# Editing a nanobody against 3-methyl-2-oxobutanoate hydroxymethyltransferase

The target is bacterial 3-methyl-2-oxobutanoate hydroxymethyltransferase: MMNKKTVSFIRKQKNIKKLTMLTCYDYLTAKIFNETELDMVLIGDSLGNVFSGYETTVPVTVDEIIYHTKAVKRGAFNPLIVSDMPFMSYQASTEEGMRNAGRIMKEGLCDAVKLEGGLEIAELVYKMTKSGIPVMGHIGLQPQSVHQMGGFRVIGRKEEEIQRLIEEAKALEEAGAFSVVLELVPEKTAEKVSQSIAIPTIGIGSGSLCDGQVLVVSDMLGLNPADFKHNKKYLNLYELIKKAAESYISEVEKQIFPGKENSF

The starting nanobody, numbered sequentially along its chain: DVQLVESGGGVVQPGGSLRLSCVASGYTFEIVRMGWYRQAPGKEREKVAHIIGGSFAKYADSAKGRFTISRDESKNTVYLQMNSLRPEDTAAYYCRAQLGYSAPSYWGQGTLVTVSS

Modelled complex:
């Protein structure tokens, strides 16, 4: 029997079993994931890129996150549902961040929110968790800060950066975060960060020594044809969809479909 | 460079109070965390308290209930109110500041606190 994965359950898995997380943007995929042992789904601001076709995640709005959260919530009951807070929904002030997190929780009915940032957002995370809003942190590469970071790069090769990541993870834990994503952090650095805190680390491009992993669903399914080092394609969905559509088009043009069994 | 100037140290009897101040200047990015550390003779430097933003404060066990950290963000000044002082609180007290998006932290020169009869 599958049970609802709670924040408490997620926290308890550290050093017991590796946690699994996938992005999810729609009802039907959510239903499928609900039939698996997947621990968490993320309504990621990555939808801006892989669903909506923007070049970055920067344009994603709170209304879009809520829309997709509602759709996912209708299909997935068992995994913990985490919704991203989009760019500029929390960076300008803690009060604005609190209100937007409240909207996402109240309107989308997700279980938790995810924010990007380290020390600079720890006070906001503290206020959120004190108000009953569960928070997943995100350090290392921060896609919402891509312009300031100068693009994609590995974070945490230099000793000073390693120590800063450890301090940021500890600050997010102290603020009450239940988990922290590590993106594009060297494997040995991610191990050090993971060992420095009691809450689970969820890696993407950060090696096998994190407490769990997250992937973008379209990358995992091979719907996105782009190849990135940190991804693995478990399916070639791009070609499967193309072939299915070509078959359908051919059958309609040749009057094979609809057949008698598809007719009244 | 960021400069940190501590003040408010001195000699006080057991049970007394002191208020330490640390003023930051010369910063080019927002200071996101400030804190107080201390080093007693022959001991390692240890955290006493820190504050993130204006309200998220954390304390070492030795400081809880006796010390209060506060921050005036508009002046980039951090305070440590020390009450019910004990001889074991005798130490050099150092201010630390950390900027956003910057890996290094900055330290003050320290202010001496002596608790004795």
């Amino acid at each position: 029997m599958m049970n609802k994965k709670t924040v408490s359950f997620i926290r308890k898995q550290k050093n017991i079993k590796k946690l699994t997380m996938l992005t999810c943007y729609d009802y039907l995929t959510a239903k499928i994931f609900n039939e698996t042992e997947l621990d968490m789904v993320l309504i990621g601001d990555s939808l801006g890129n892989v669903f909506s076709g923007y070049e970055t995640t920067v344009p994603v709005t709170v209304d879009e996150i809520i829309y997709h959260t509602k759709a996912v919530k209708r299909g997935a009951f068992n995994p913990l549902i985490v919704s991203d807070m989009p760019f500029m929904s929390y960076q300008a002030s803690t009060e604005e961040g609190m209100r937007n997190a409240g909207r996402i929780m109240k309107e989308g009915l997700c279980d938790a929110v995810k924010l990007e940032g380290g020390l600079e957002i720890a006070e906001l995370v503290y206020k959120m968790t004190k108000s009953g809003i569960p928070v997943m942190g995100h350090i290392g590469l921060q896609p919402q800060s891509v312009h300031q970071m100068g693009g994609f790069r590995v974070i945490g090769r230099k000793e000073e950066e390693i120590q800063r990541l450890i301090e940021e993870a500890k600050a997010l834990e102290e603020a009450g975060a239940f988990s922290v994503v590590l993106e594009l952090v060297p494997e040995k650095t991610a191990e050090k960060v993971s060992q420095s805190i009691a809450i689970p680390t969820i890696g993407i491009g950060s090696g096998s020594l994190c407490d769990g992993q997250v992937l973008v669903v379209s990358d995992m399914l091979g719907l996105n044809p782009a190849d990135f080092k940190h991804n693995k394609k478990y399916l070639n969905l791009y070609e499967l969809i193309k072939k299915a559509a070509e078959s359908y088009i051919s059958e309609v043009e040749k009057q094979i479909f609809p057949g008698k069994e598809n007719s009244f | 460079d960021v400069q940190l100037v501590e003040s408010g140290g001195g000699v006080v009897q057991p049970g007394g109070s002191l208020r330490l101040s640390c003023v930051a200047s010369g910063y080019t990015f927002e200071i996101v965390r400030m804190g107080w550390y201390r080093q007693a003779p022959g001991k390692e430097r240890e955290k006493v308290a820190h504050i993130i933003g204006g309200s998220f404060a954390k304390y070492a066990d030795s400081a809880k209930g006796r010390f209060t950290i506060s921050r005036d963000e508009s002046k980039n000044t951090v305070y440590l109110q020390m009450n019910s002082l004990r001889p074991e609180d005798t130490a050099a007290y150092y201010c630390r500041a950390q900027l956003g998006y910057s890996a290094p932290s900055y330290w003050g020169q320290g202010t001496l606190v002596t608790v004795s009869s």

The structures and binding effects here are model predictions, so experiments might show something different.

## 1. Positions 56 and 102

In the nanobody, Phe56 of CDR2 lies against target Ala122, Glu123, Tyr126, Glu174 and Ala175, while Ser102 of CDR3 makes a backbone hydrogen bond to target Arg164. What happens with tyrosine in place of Phe56 and glycine in place of Ser102?

Prediction: The mutant scores far below the starting design, which remains the template for further edits. No reliable bound arrangement emerges. The added hydroxyl may fit poorly, or glycine may loosen the loop, but the two effects cannot be separated.

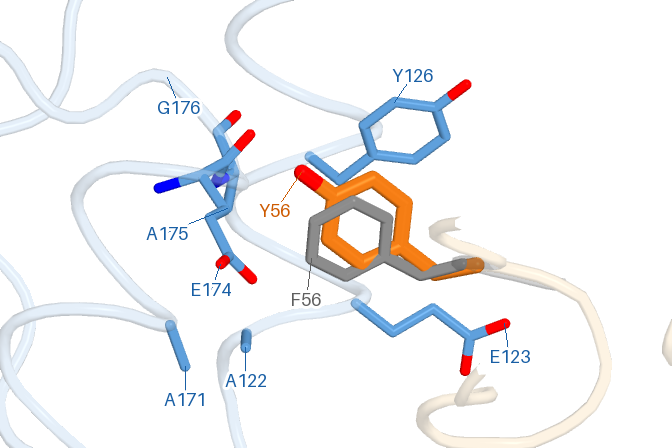
Tyrosine (orange) in place of Phe56 (gray), overlaid on the earlier pose, with target residues (blue) including Ala122, Tyr126 and Glu174. In every panel, a dashed line is a polar contact in that particular model; a bond that most other predictions lack is treated as absent in the text.

## 2. Position 101

Tyr101 in CDR3 rests against target Gln148. How does the nanobody fare with the smaller asparagine in place of Tyr101?

Prediction: It ranks higher and becomes the template. Asn101 only grazes Gln148, so the contacts do not explain the gain, though they suggest the ring is dispensable.

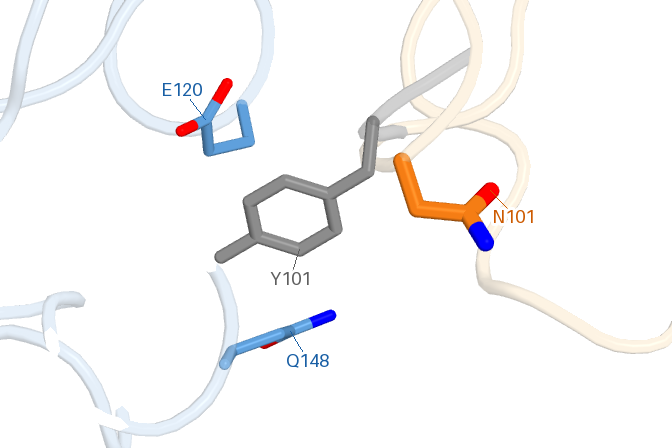
Asparagine in place of Tyr101, with target Glu120 and Gln148.

## 3. Position 52

Ile52 in CDR2 meets Leu119 and Ala122 on a target helix. What does aspartate in place of Ile52 do?

Prediction: Predicted affinity falls sharply, and the edit is dropped. The mutant cannot be placed on the target with confidence. A negative charge probably suits neither this nonpolar patch nor the target glutamates around it.

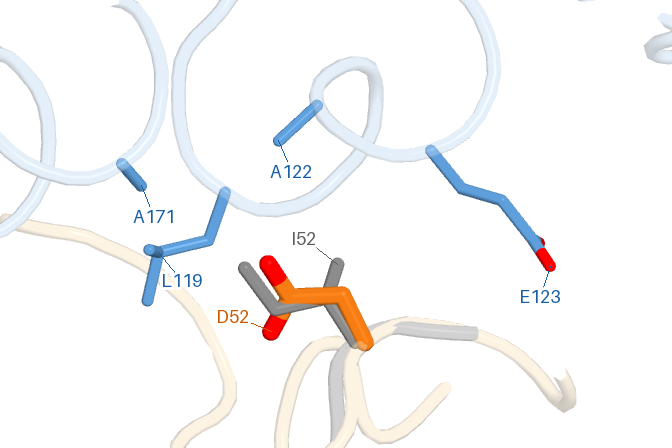
Aspartate in place of Ile52, overlaid on the earlier pose, with target Leu119, Ala122, Glu123 and Ala171.

## 4. Position 101

The template's Asn101 makes only slight contact with target Gln148. What follows from serine in place of Asn101?

Prediction: This mutant scores below the template, so asparagine stays. Its binding geometry is uncertain and offers no explanation, but being small and polar is apparently not all that matters here.

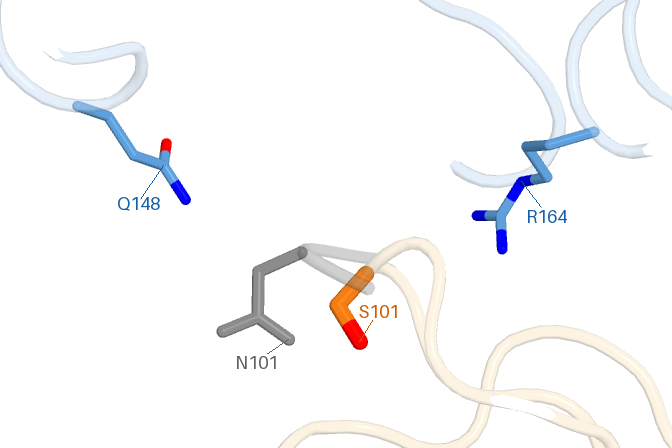
Serine in place of Asn101, with target Gln148 and Arg164.

## 5. Position 99

Leu99 in CDR3 hydrogen-bonds to target Arg164 through its backbone. How does isoleucine in place of Leu99 compare?

Prediction: It ranks far lower, and leucine is kept. There is no dependable model of the complex. Isoleucine branches right next to the backbone, which may disfavor the loop shape that reaches Arg164.

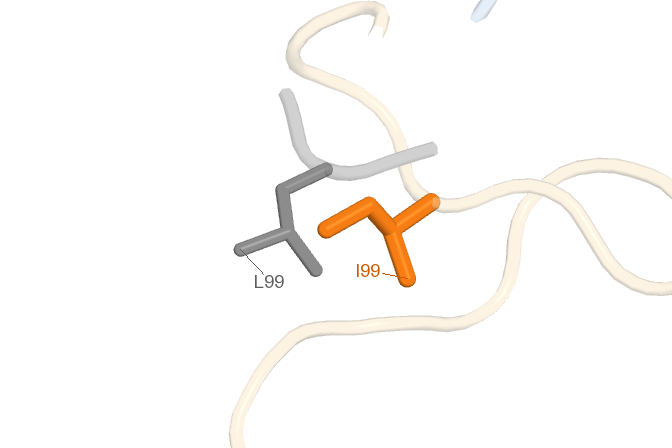
Isoleucine in place of Leu99, with no target residue near enough to draw.

## 6. Positions 52 and 58

In CDR2, Ile52 touches target Leu119 and Ala122, and Lys58 leans on target Glu174. What comes of tyrosine in place of Ile52 together with arginine in place of Lys58?

Prediction: Predicted affinity rises greatly, and both edits enter the template. Tyr52 lies against target Ala122, Ala171 and Glu174 and hydrogen-bonds to that glutamate. Arg58 bonds to the backbone of Glu174, and the nanobody's unchanged His50 also gains a hydrogen bond to this residue. The new network plausibly drives the gain, though neither edit can be credited alone.

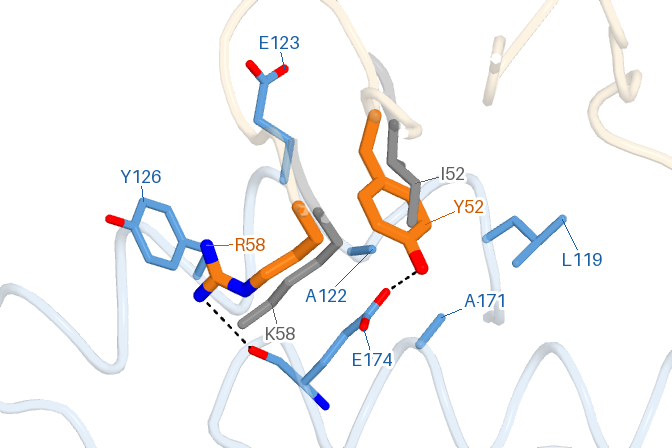
Tyrosine in place of Ile52 and arginine in place of Lys58, with target residues including Ala122, Ala171 and Glu174.

## 7. Position 55

Ser55 in CDR2 hydrogen-bonds to target Glu123 through both backbone and side chain. What is the effect of threonine in place of Ser55?

Prediction: The mutant scores about level with the template, which keeps serine. Threonine makes the same bonds, suggesting that its hydroxyl does the same job and its methyl group adds little.

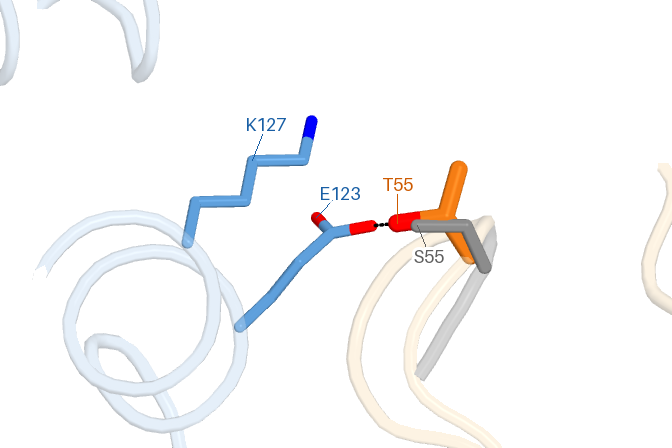
Threonine in place of Ser55, with target Glu123 and Lys127.

## 8. Position 56

The nanobody's Phe56 spans two helical stretches of the target, touching Ala122, Glu123 and Tyr126 in one and Glu174 and Ala175 in the other. Where does leucine in place of Phe56 rank?

Prediction: It ranks lower and is set aside. Leucine still reaches Ala122, Tyr126 and Ala175 but loses both glutamates, and nanobody Glu73 now sits near the like-charged target Glu123. Reduced packing and repulsion may both contribute.

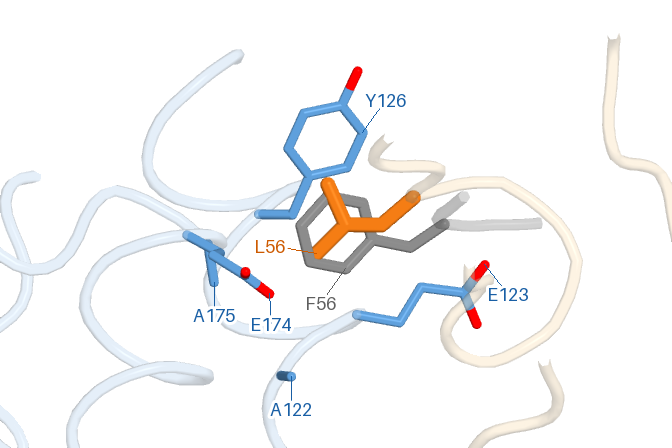
Leucine in place of Phe56, with target Ala122, Glu123, Tyr126, Glu174 and Ala175.

## 9. Position 56

The template's Phe56 still bridges those same helical stretches. What about isoleucine in place of Phe56?

Prediction: Predicted affinity falls steeply, so phenylalanine stays. Isoleucine contacts only target Glu123 and Tyr126, and nanobody Gly54 and Ser55 lose their backbone hydrogen bonds to Glu123. Hydrophobicity alone seems insufficient: the flat ring probably both fills the site and helps seat the neighboring loop.

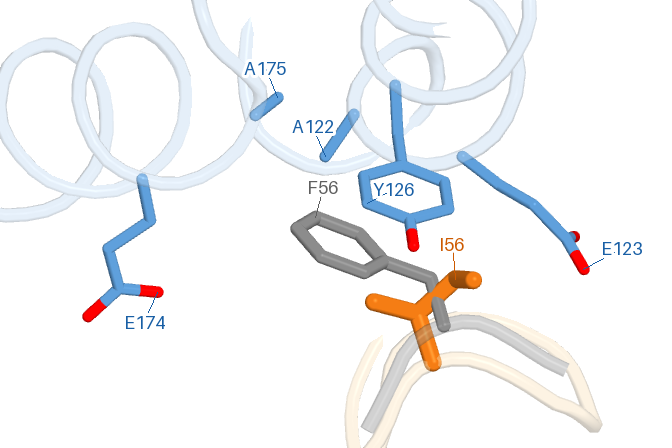
Isoleucine in place of Phe56, with target Ala122, Glu123, Tyr126, Glu174 and Ala175.

## 10. Positions 52 and 99

Nanobody Tyr52 contacts target Ala122, Ala171 and Glu174, hydrogen-bonding to the last, while the backbone of Leu99 bonds to target Arg164. What happens with arginine in place of Tyr52 and isoleucine in place of Leu99?

Prediction: The pair scores far below the template, and neither edit is kept. How this mutant would sit on the target is unclear. Isoleucine at 99 is already very costly alone in mutant 5, so the result says little about arginine at 52.

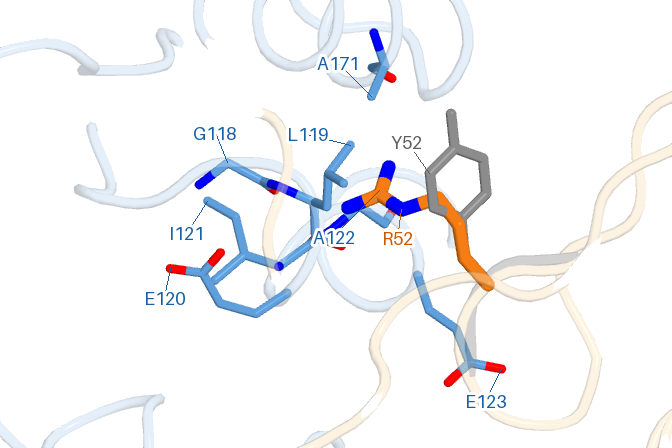
Arginine in place of Tyr52, overlaid on the earlier pose, with target residues including Leu119, Ala122, Glu123 and Ala171.

## 11. Position 100

Gly100 in CDR3 just brushes target Glu120 and Arg164. How does the design respond to arginine in place of Gly100?

Prediction: The mutant scores above the template and replaces it. Arg100 settles against Glu120, and nanobody Ala103 gains contact with target Glu161. A long, positive side chain likely suits this acidic surface, although no salt bridge is seen for it.

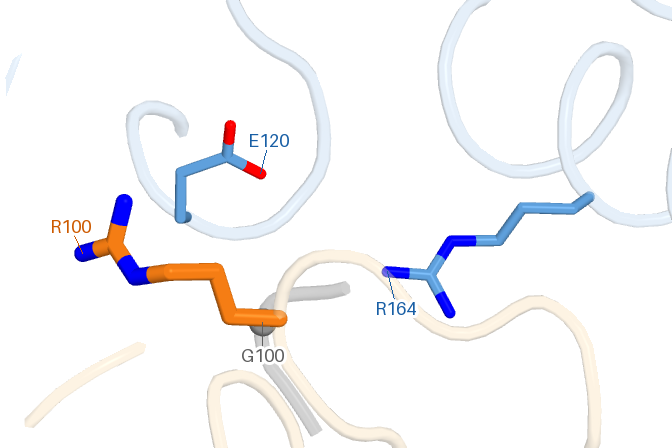
Arginine in place of Gly100, with target Glu120 and Arg164.

## 12. Positions 32 and 96

Val32 in CDR1 sits against target Leu119 and Glu120, and Arg96 in CDR3 forms a salt bridge with target Glu167. What results from serine in place of Val32 and serine in place of Arg96?

Prediction: This mutant ranks much lower, leaving the template unchanged. Ser32 retains only Leu119, and Ser96 has no lasting contact with the target. Elsewhere, nanobody Tyr52 stops packing against target Glu174, while Gln98 and Leu99 lose their hydrogen bonds to target Glu167 and Arg164, respectively. Losing the salt bridge may unseat CDR3, but either edit could be responsible.

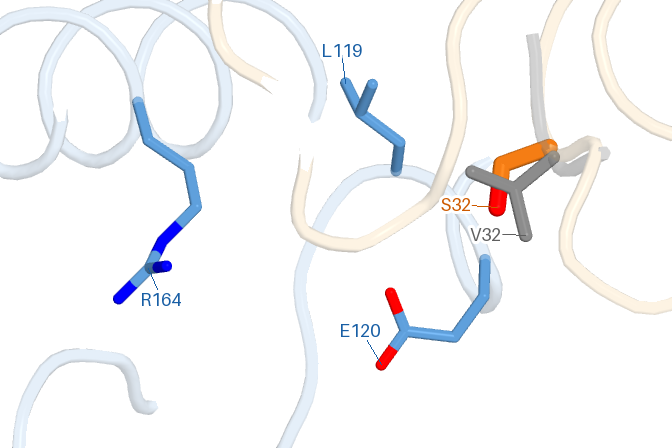
Serine in place of Val32, with target Leu119, Glu120 and Arg164.

## 13. Position 33

Arg33 in CDR1 lies along target Leu119 and makes a salt bridge with target Glu167. What does tyrosine in place of Arg33 do?

Prediction: Predicted affinity falls, and arginine is retained. The salt bridge is gone, Tyr33 hardly reaches Leu119, and nanobody Tyr52 loses its packing against target Glu174. Arginine probably works by combining a flexible nonpolar stem with a charged tip, which tyrosine cannot imitate.

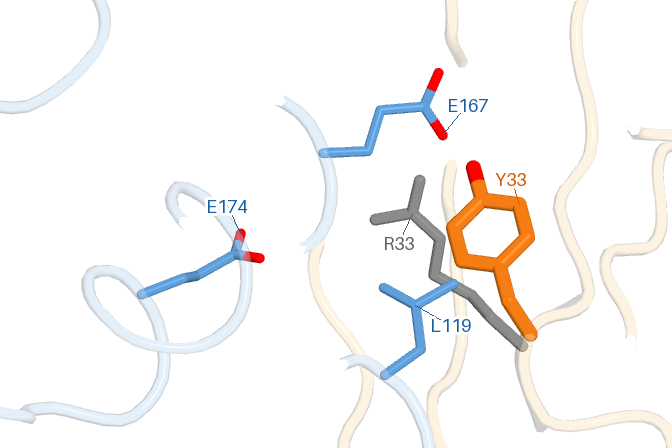
Tyrosine in place of Arg33, with target Leu119, Glu167 and Glu174.

## 14. Position 54

Gly54 in CDR2 makes a backbone hydrogen bond to target Glu123. How does asparagine in place of Gly54 fare?

Prediction: The ranking is essentially unchanged, and the template keeps glycine. The backbone bond persists, and the added side chain seems to contribute little.

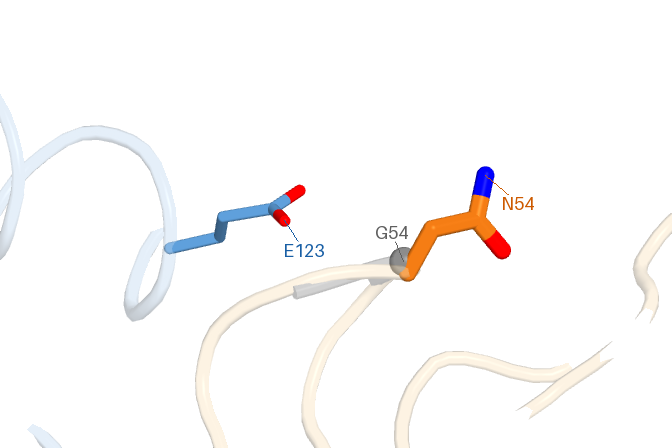
Asparagine in place of Gly54, with target Glu123.

## The final design and what the target favors

The best design is mutant 11: DVQLVESGGGVVQPGGSLRLSCVASGYTFEIVRMGWYRQAPGKEREKVAHIYGGSFARYADSAKGRFTISRDESKNTVYLQMNSLRPEDTAAYYCRAQLRNSAPSYWGQGTLVTVSS

It carries Tyr52, Arg58, Arg100 and Asn101, ranks far higher than the starting nanobody, and has a confidently predicted interface.

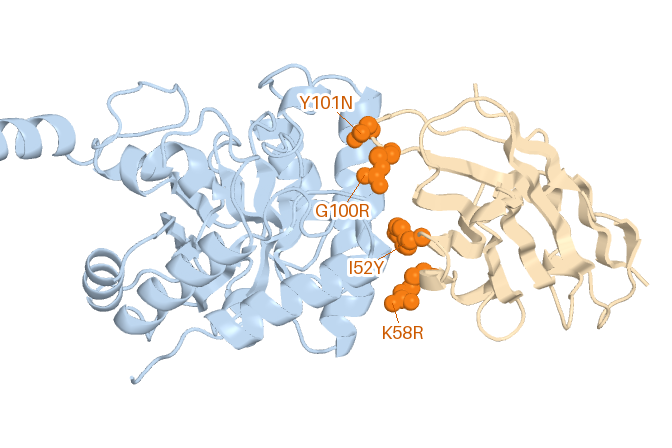
The final complex, with the target pale blue, the nanobody pale orange and the side chains that differ from the start as orange spheres.

The predictions favor a binder that covers the nonpolar patches of this helical surface while offering positive charges and hydrogen-bond donors to its glutamates. In CDR2, that means phenylalanine at 56, spanning the helices, and Tyr52 with Arg58, which join His50 around target Glu174. Positions 54 and 55 hold target Glu123 and tolerate the tested edits, which preserve those bonds.

In CDR1 and CDR3, the favored design keeps Val32 against target Leu119, with Arg33, Arg96 and Gln98 converging on target Glu167. Leucine is preferred at 99, where the backbone bonds to target Arg164, and arginine at 100, beside target Glu120. Asparagine is the best residue tried at 101, for reasons the contacts do not reveal.

The predictions argue against aspartate at 52, branched aliphatic side chains at 56, isoleucine at 99 and edits that give up a salt bridge to target Glu167.